# Reading a P2X7 Binder, One Edit at a Time

A tryptophan sits in a helix on one side of this target, its broad, flat ring among histidines, phenylalanines and methionines. A binder here meets a mostly greasy surface with a few charged spots. The target is the P2X purinoreceptor 7 intracellular domain-containing protein from Xenopus laevis, and the sequence used may be one domain of it. P2X7 receptors are ion channels opened by extracellular ATP.

Target sequence: MFAEMRAIARAHIRGADYCFQNDPEIVPGDPIRVPDADVEGRLGNTNWCRCGNCVDMPTVDESLCCREIHNFQQFLDQERKCITHNQDMLRHCLDSHLLEFMIKFRGRTSARTFRIHYNREMRKAAYRAFTTWTHGFLGANLRIPIPSCVVHLVRSTFPDPQGQYMGFFWAEDYPAEHMALH

The tryptophan is W133. Nearby helices supply M5, I8, F101 and F105, while the charged residues include R91 and, in a loop, D23.

The binder is a 72-residue miniprotein. Its helix 1 and helix 2 carry all the edits below.

Starting design: MSEEEDEELLAYLERLLRILRILLELYERHGARGSERREVIREMIRRVKKLIRRVRRRKRRRRGGSSSRIFQ

This is the structural model for those sequences.
């Protein structure tokens, strides 16, 4: 079934311009991101949070509330103050069967790697699904940070056994073939 | 194919159909640029629906045949 579906996709998609085709694998010794200066005072607190569900993050770029993003206002209202309370977010970005299908459909993760690093691969798939759901197809060279409330929910749903998370990297700091990992 | 195998296959295909419909919704946000991806998903949906009908027809024939087996 999946092999046939990949063949159908290859027959209809020409070239390498859809968002999952060039996702990187983790390579030992990759550059360590240098944190930006904290000019807004976002580190060490969640005072910038307006949705009630943000968490403290290690960088200014990741210290982001869903209510600060203009494009996200279509998913929010007075009853849904946080994007993590949107049921379409849960359906489109965190359903384990959906995420497993997306990983297998992409075909770049070996069965052994997926078995050993299941939660890491699920977090990567959730990030891609969320950015697609909120921003549409971004292409291979565009990355954007996601809100800390979403990062927290993804990590709580698919935790790392050692508590080790790569976090977000801009494209110029971590090339497009090595997409930001969460 | 056994009754248990058909039930498992049907459950898998029905879950896959739900997933494909969600993916179609997801890619509707791509506008004109996403039209090829949406057509691929629609083709997959058509094929899965066809397989579901085939499995359901096979299950109905087996149930109808179950009464016959009692007389053997």
């Amino acid at each position: 079934m999946f092999a046939e579906m990949r063949a159908i996709a290859r027959a209809h998609i020409r070239g390498a311009d859809y968002c999952f085709q060039n996702d990187p694998e983790i390579v030992p010794g990759d550059p360590i991101r240098v944190p930006d200066a904290d000019v807004e005072g976002r580190l060490g607190n969640t005072n910038w949070c307006r949705c009630g569900n943000c968490v403290d993050m290690p960088t200014v770029d990741e210290s982001l509330c869903c209510r600060e993003i203009h494009n996200f206002q279509q998913f929010l209202d007075q009853e849904r103050k946080c994007i993590t309370h949107n049921q379409d977010m849960l359906r489109h970005c965190l359903d384990s069967h959906l995420l497993e299908f997306m990983i297998k459909f992409r075909g770049r993760t070996s069965a052994r790697t997926f078995r050993i690093h299941y939660n890491r691969e699920m977090r990567k798939a959730a990030y891609r699904a969320f950015t697609t759901w909120t921003h549409g197809f971004l292409g291979a060279n565009l990355r954007i940070p996601i809100p800390s409330c979403v990062v927290h929910l993804v990590r709580s749903t698919f935790p790392d056994p050692q508590g080790q998370y790569m976090g977000f990297f801009w494209a110029e700091d971590y090339p497009a073939e090595h997409m930001a990992l969460h | 194919m056994s009754e248990e195998e058909d039930e498992e296959l049907l459950a898998y295909l029905e879950r896959l159909l739900r997933i494909l419909r969600i993916l179609l919704e997801l890619y509707e946000r791509h506008g004109a640029r996403g039209s090829e991806r949406r057509e691929v998903i629609r083709e997959m949906i058509r094929r899965v629906k066809k397989l579901i009908r085939r499995v359901r027809r096979r299950k109905r024939r087996r149930r109808g045949g179950s009464s016959s087996r009692i007389f053997q």

Every structure and every binding effect here is computed; plausible as they may be, none has been measured. Each mutant is compared with the working design, the best one so far. The starting design has no reliable predicted placement on the target, so at first there are no contacts to reason from.

## 1. L23→I and E25→S

Does combining L23→I with E25→S, both in helix 1, improve binding to the target?

Result: No, the mutant is predicted to bind worse, and the working design stays as it is. One edit reshapes a greasy side chain, and the other removes a negative charge. Neither the old nor the new residues have a dependable modelled position, so the contacts cannot explain the loss.

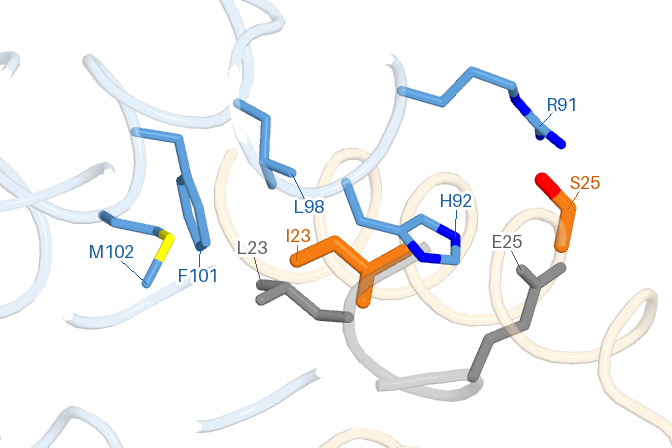
Close-up of L23→I and E25→S, with old side chains in gray, new ones in orange and the target's R91, H92, L98, F101 and M102 in blue. In every panel, a dashed line is a polar contact in that particular model; the text goes by what most predictions agree on, which may be fewer bonds.

## 2. I22→F and Y27→R

If the working design takes on I22→F and Y27→R in helix 1, does it hold the target more firmly?

Result: No, less firmly, by prediction, so neither edit is kept. F22 is bulkier and aromatic, while R27 swaps an aromatic ring for a positive charge. Again there is no reliable pose before or after, and the cause stays open.

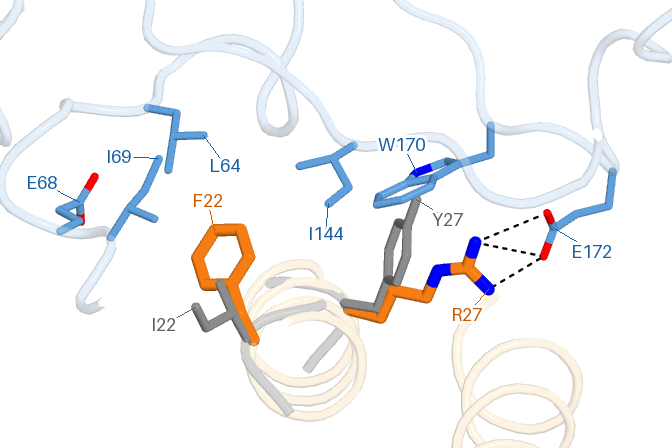
Close-up of I22→F and Y27→R, the old binder laid onto the new pose, with the target's L64, E68, I69, I144, W170 and E172.

## 3. L26→D and R47→A

Would a mutant with L26→D in helix 1 and R47→A in helix 2 bind the target less well than the working design?

Result: Yes, less well, according to the prediction, and the working design is unchanged. D26 puts a negative charge where a greasy leucine was, and A47 cuts a long, charged side chain down to a stub. With no trustworthy contacts, the two effects cannot be separated.

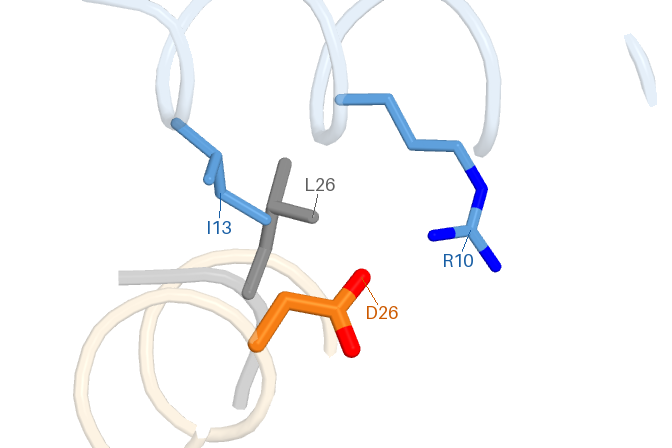
Close-up of L26→D, the old binder laid onto the new pose, with the target's R10 and I13.

## 4. L16→T and R37→E

Does pairing L16→T in helix 1 with R37→E in helix 2 improve binding?

Result: No, the pair is predicted to make it worse, and both edits are dropped. T16 is smaller and more polar than leucine, and E37 reverses a charge. The model still places neither residue confidently, so this trial alone cannot say which change matters.

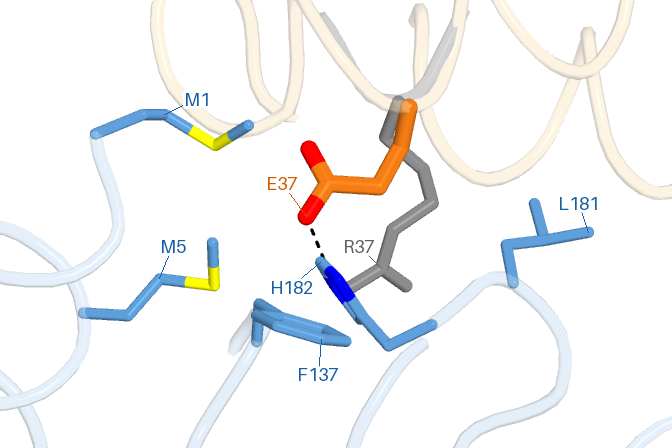
Close-up of R37→E, the old binder laid onto the new pose, with the target's M1, M5, F137, L181 and H182.

## 5. L23→F and L26→E

With L23→F and L26→E together in helix 1, does the binder grip the target more firmly?

Result: No, the predicted grip is weaker, and the working design stands. F23 keeps its position greasy but adds bulk; E26 brings in a negative charge. No contact is predicted reliably on either side of the comparison, so the reason is unknown.

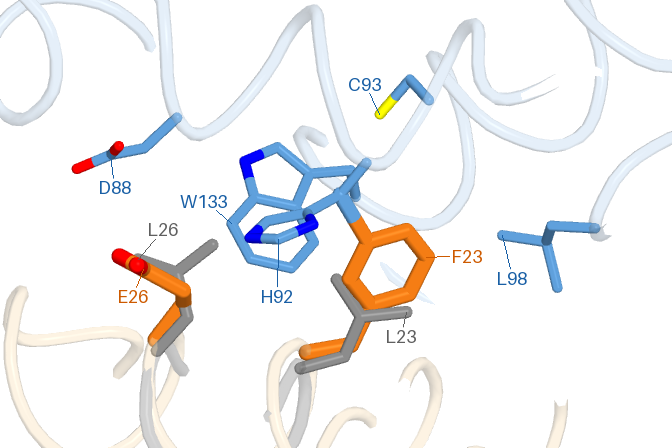
Close-up of L23→F and L26→E, the old binder laid onto the new pose, with the target's D88, H92, C93, L98 and W133.

## 6. M44→L and R47→F

Would the mutant carrying M44→L and R47→F, both in helix 2, bind less well than the working design?

Result: No, it is predicted to bind far better, and it becomes the new working design. A confident pose now appears. L44 nestles against the target's M5, I8 and F105, and F47 covers E4, M5 and I8. A likely reason is that two greasy side chains suit this greasy patch better than a pair that includes a charged arginine. The edits arrive together, so their shares are unknown.

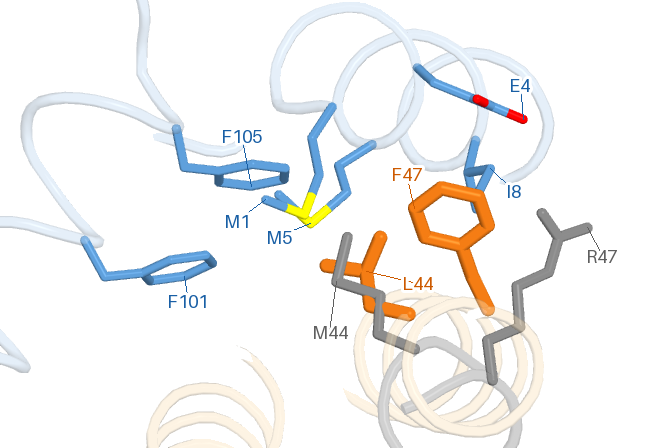
Close-up of M44→L and R47→F, with the target's M1, E4, M5, I8, F101 and F105.

## 7. L16→W and R29→T

Does adding L16→W and R29→T, both in helix 1, improve binding to the target?

Result: No, the prediction is worse binding, and the edits are not carried forward. L16 lies against the target's M5 and F101; W16 keeps F101 and reaches M1 and F2 instead of M5. R29 rests on F75, and its side chain hydrogen-bonds to the backbone of W133. T29 has no lasting contact, probably because it is too short to replace arginine. A new contact between the binder's R37 and the target's F20 does not make up the difference.

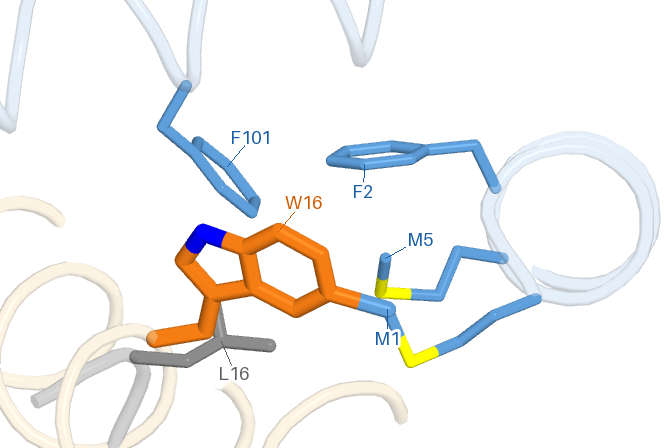
Close-up of L16→W, with the target's M1, F2, M5 and F101.

## 8. E25→H and L44→N

Given E25→H in helix 1 and L44→N in helix 2, does the binder hold on more firmly?

Result: No, far less firmly, by prediction, and the working design remains. Before the edits, E25 forms a salt bridge with the target's R91, and L44 sits against M5, I8 and F105. Afterwards the confident pose is gone. Histidine lacks glutamate's negative charge, and asparagine is polar where the surface is greasy; either change, or both, could be responsible.

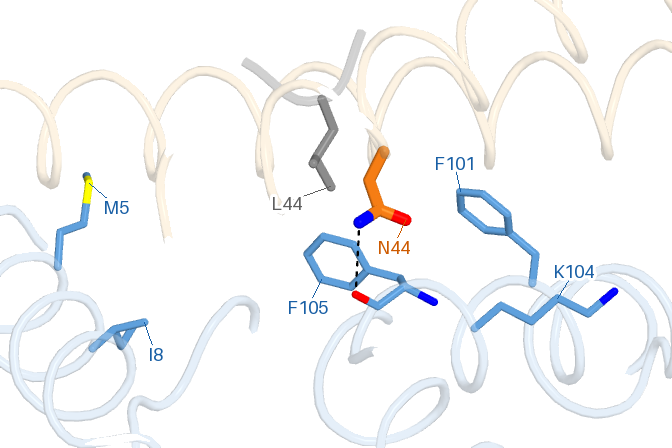
Close-up of L44→N, with the target's M5, I8, F101, K104 and F105.

## 9. L20→V and V40→Q

Would a mutant with L20→V in helix 1 and V40→Q in helix 2 bind less well than the working design?

Result: Yes, far less well, the prediction says, so both edits are set aside. L20 touches the target's F101, and V40 lies against A9, I13 and Y18. The mutant has no dependable pose. Q40 exchanges a greasy contact for a polar side chain, a plausible source of trouble, though the trimmed L20 may contribute too.

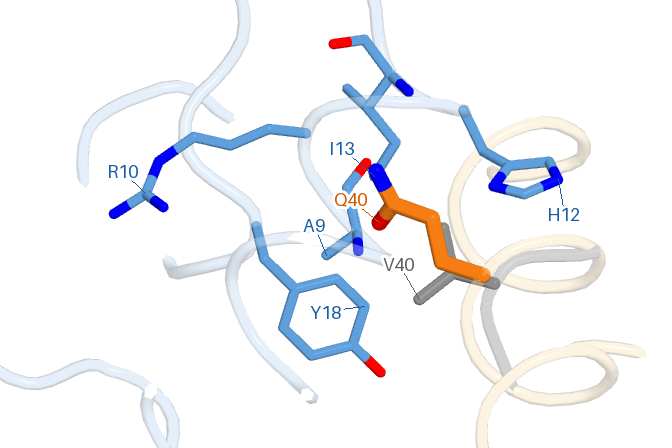
Close-up of V40→Q, the mutant laid onto the earlier design's pose, with the target's A9, R10, H12, I13 and Y18.

## 10. L9→A and I22→L

Does the pair L9→A and I22→L, both in helix 1, improve binding?

Result: Yes, binding is predicted to improve, and this mutant becomes the working design. Position 9 has no steady contact with the target either way. At position 22, isoleucine only grazes the target's R91 and H92, while leucine settles against both. The binder's R37 also gains contact with F20. The contacts point towards position 22, perhaps because leucine's different shape fits better, but the trial does not isolate it.

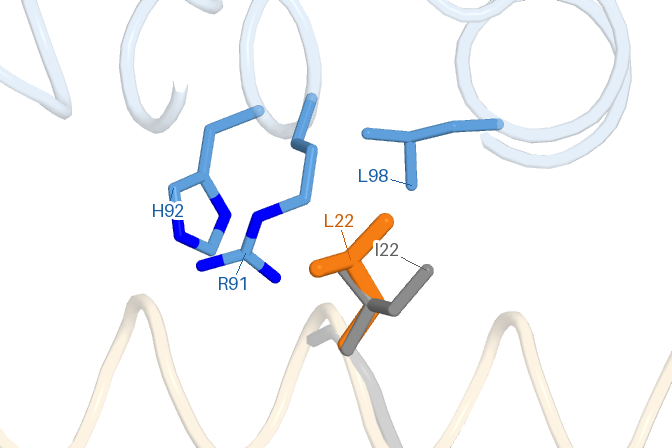
Close-up of I22→L, with the target's R91, H92 and L98.

## 11. R37→E and I41→V

If R37→E and I41→V enter helix 2 together, is the target held more firmly?

Result: No, less firmly, by prediction, and the working design is kept. R37 makes a salt bridge with the target's D23 and also touches F20 and F137. E37 keeps only F137 and sits near D17, where two negative charges should repel. Position 41 has no steady contact before or after. L22 and Y27 pick up new neighbors, while R15 loses H97 and H30 loses F137.

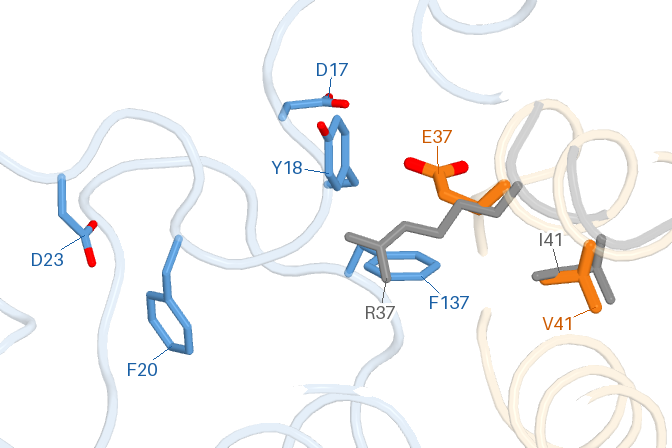
Close-up of R37→E and I41→V, with the target's D17, Y18, F20, D23 and F137.

## 12. H30→L and R37→E

Would the mutant with H30→L in helix 1 and R37→E in helix 2 bind less well than the working design?

Result: Yes, far less well, as predicted, and neither edit is kept. H30's side chain hydrogen-bonds to the backbone of the target's T132 and touches F137. L30 gives up that bond but covers G136 and F137. E37 still meets F20 but loses the salt bridge with D23, which probably costs binding. Since both positions change, the blame cannot be assigned firmly.

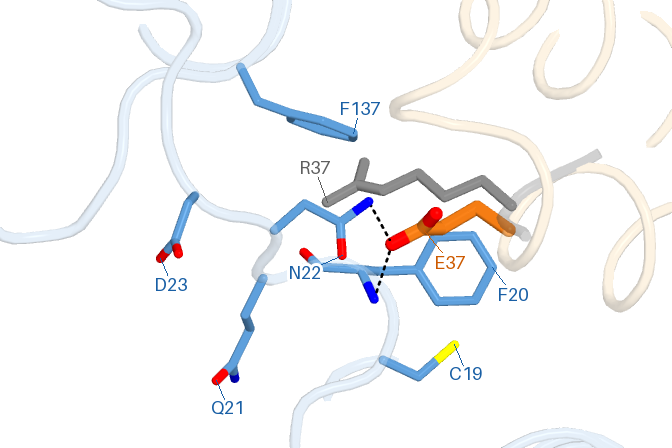
Close-up of R37→E, with the target's C19, F20, Q21, N22, D23 and F137.

## 13. L16→T and I19→G

Does joining L16→T with I19→G in helix 1 improve binding to the target?

Result: Yes, the mutant is predicted to bind better, and it becomes the working design. T16 keeps contact with the target's F101 and trades M5 for M1. G19 merely brushes H97, L98 and F101, which I19 had covered. Meanwhile, the binder's R18 gains a hydrogen bond to H97, and L22 swaps H92 for D95. The R18 contact may help offset the lost greasy surface, but the contacts do not fully explain the gain.

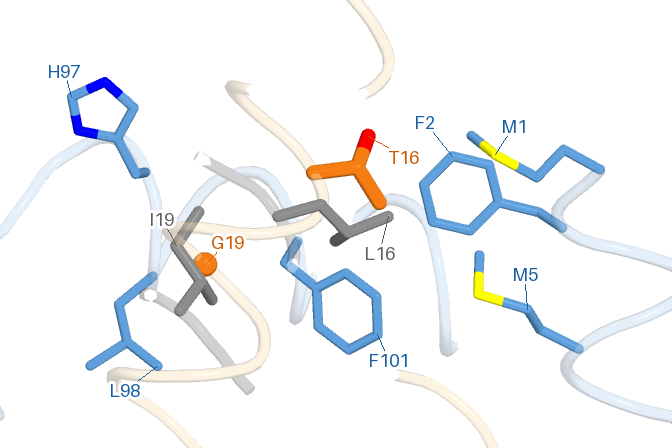
Close-up of L16→T and I19→G, with the target's M1, F2, M5, H97, L98 and F101.

## 14. R33→M and R37→E

With R33→M and R37→E in helix 2, does the binder hold the target more firmly?

Result: No, far less firmly, in the prediction, and the working design is unchanged. R33 has only a glancing contact with the target's I26, and M33 has a similarly slight one with F137. R37 loses its salt bridge with D23 and its contacts with F20 and F137; E37 rests on Y18 instead. The lost charge pairing is a likely factor, but the whole pose shifts and both edits are present.

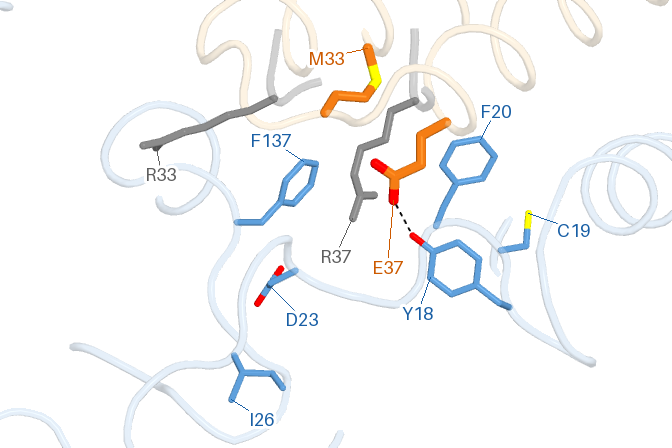
Close-up of R33→M and R37→E, with the target's Y18, C19, F20, D23, I26 and F137.

## 15. E4→A and H30→L

Would a mutant carrying E4→A, near the start of the chain, and H30→L, in the same helix 1, bind less well than the working design?

Result: No, it is predicted to bind better, and it becomes the working design. Position 4 has no steady contact before or after. L30 loses histidine's hydrogen bond to the backbone of the target's T132, but keeps G136 and F137 and adds L138. Greasy contact may outweigh the lost bond here, though E4→A could also play a part.

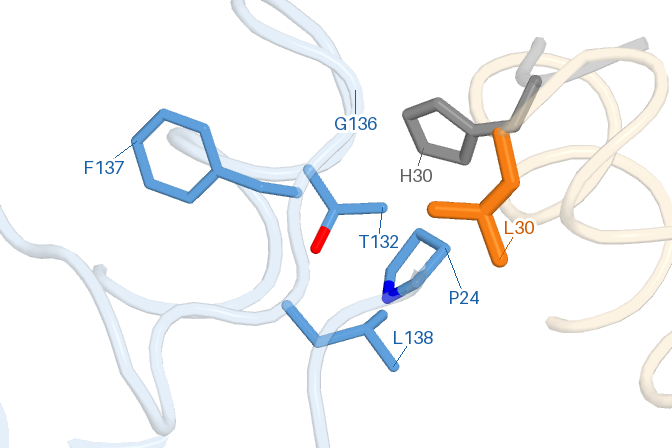
Close-up of H30→L, the old binder laid onto the new pose, with the target's P24, T132, G136, F137 and L138.

## 16. E36→Y and L44→Q

Does the combination of E36→Y and L44→Q, both in helix 2, improve binding?

Result: No, binding is predicted to be far worse, and the working design stays. E36 rests on the target's I13, whereas Y36 just skims C19. L44 sits firmly against M5, I8 and F105, but Q44 has only faint contact with I8 and A9. The binder's L13 and L51 also lose M1. A polar glutamine is probably a poor match for that greasy pocket, though E36→Y may add to the damage.

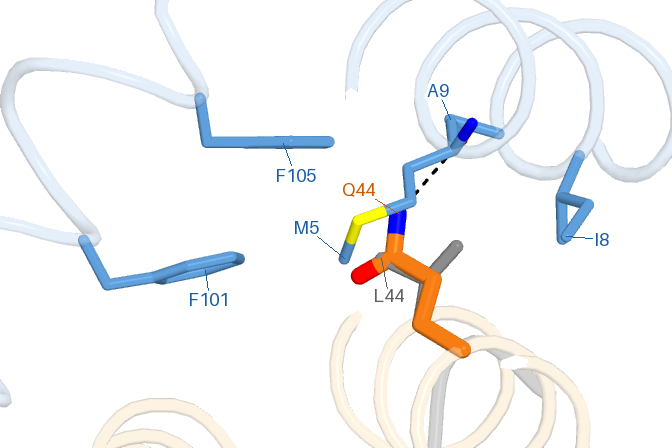
Close-up of L44→Q, with the target's M5, I8, A9, F101 and F105.

## 17. V40→A and F47→G

Trimmed by V40→A and F47→G in helix 2, does the binder keep a firmer hold on the target?

Result: No, the hold is predicted to be less firm, and the edits are dropped. V40 covers the target's A9 and H12; A40 only grazes H12. F47 covers E4, M5 and I8; G47, with no side chain to offer, has no steady contact. The pose shifts, giving L23 and Y27 contact with Y18 but costing Y12 and T16 their contact with M1. Lost greasy surface is the likely reason, shared in unknown proportion.

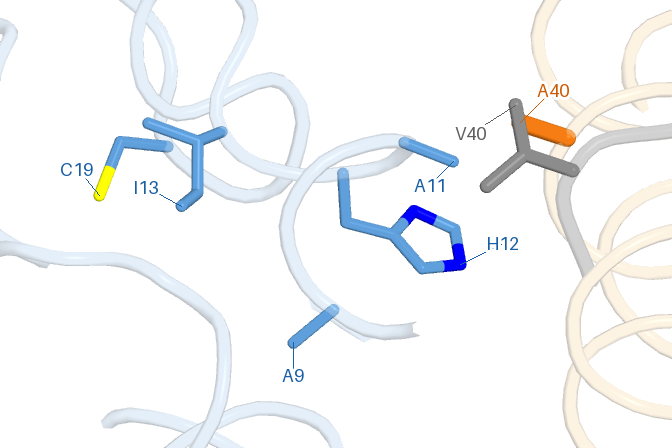
Close-up of V40→A, with the target's A9, A11, H12, I13 and C19.

## 18. R15→Q and L30→I

Would the mutant with R15→Q and L30→I in helix 1 bind less well than the working design?

Result: Yes, less well, by prediction, so the working design is kept. R15 lies against the target's H97, while Q15 hydrogen-bonds to E100. L30 touches G136, F137 and L138; I30 keeps F137 and adds T132. Elsewhere, R29 loses its hydrogen bond to the backbone of W133, and E25 loses H92. Some contacts are gained too, so the tally does not settle the cause.

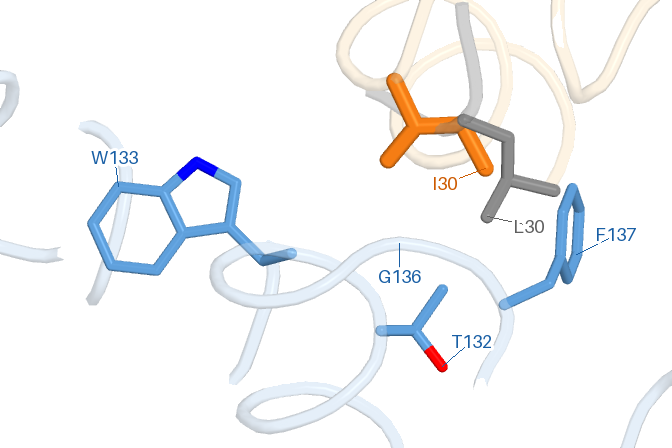
Close-up of L30→I, the old binder laid onto the new pose, with the target's T132, W133, G136 and F137.

## The final design

The best design overall is the mutant from trial 15, carrying M44→L, R47→F, L9→A, I22→L, L16→T, I19→G, E4→A and H30→L. It is predicted to bind far better than the starting design, with a confident modelled interface.

Final design: MSEAEDEEALAYLERTLRGLRLLLELYERLGARGSERREVIRELIRFVKKLIRRVRRRKRRRRGGSSSRIFQ

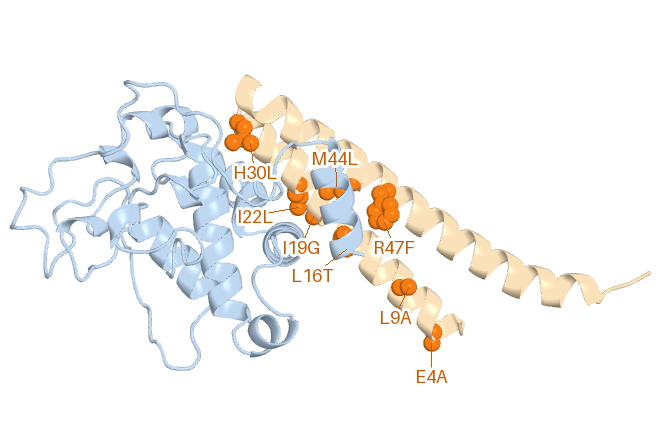
The whole final complex, with the target in pale blue, the binder in pale orange and the side chains that differ from the start as orange spheres.

## What this target wants from a binder

The predictions favor a greasy core on helix 2. Positions 44 and 47 want large, greasy side chains, leucine and phenylalanine, against the target's M5 and I8. Asparagine and glutamine at 44 both appear in mutants predicted to be far worse. Position 40 favors valine; the polar glutamine and the smaller alanine both appear in losing pairs.

Helix 1 adds leucines at 20, 22, 23, 26 and 30, which meet target residues including F101, L98, W133 and F137. Leucine at 30 features in one gain and one large loss, the latter alongside R37→E, so its value depends on company or remains uncertain. Position 16 tolerates threonine, but only one of its two pairings wins.

Charge matters at the edges. R37 is best left positive: glutamate there loses in four different pairings, and where contacts are visible, the salt bridge with D23 disappears each time. In the final model R37 rests on Y18 and L138 instead, so that salt bridge is not its only possible role. E25 pairs with the target's R91, and R29 reaches F75 and W133; replacements at both appear only in losing mutants.

What to avoid, then, is polar side chains in the greasy core, severe trimming at 40 and 47, and a negative charge at 37. Nearly every lesson comes from paired edits, so each is a strong hint rather than an isolated effect.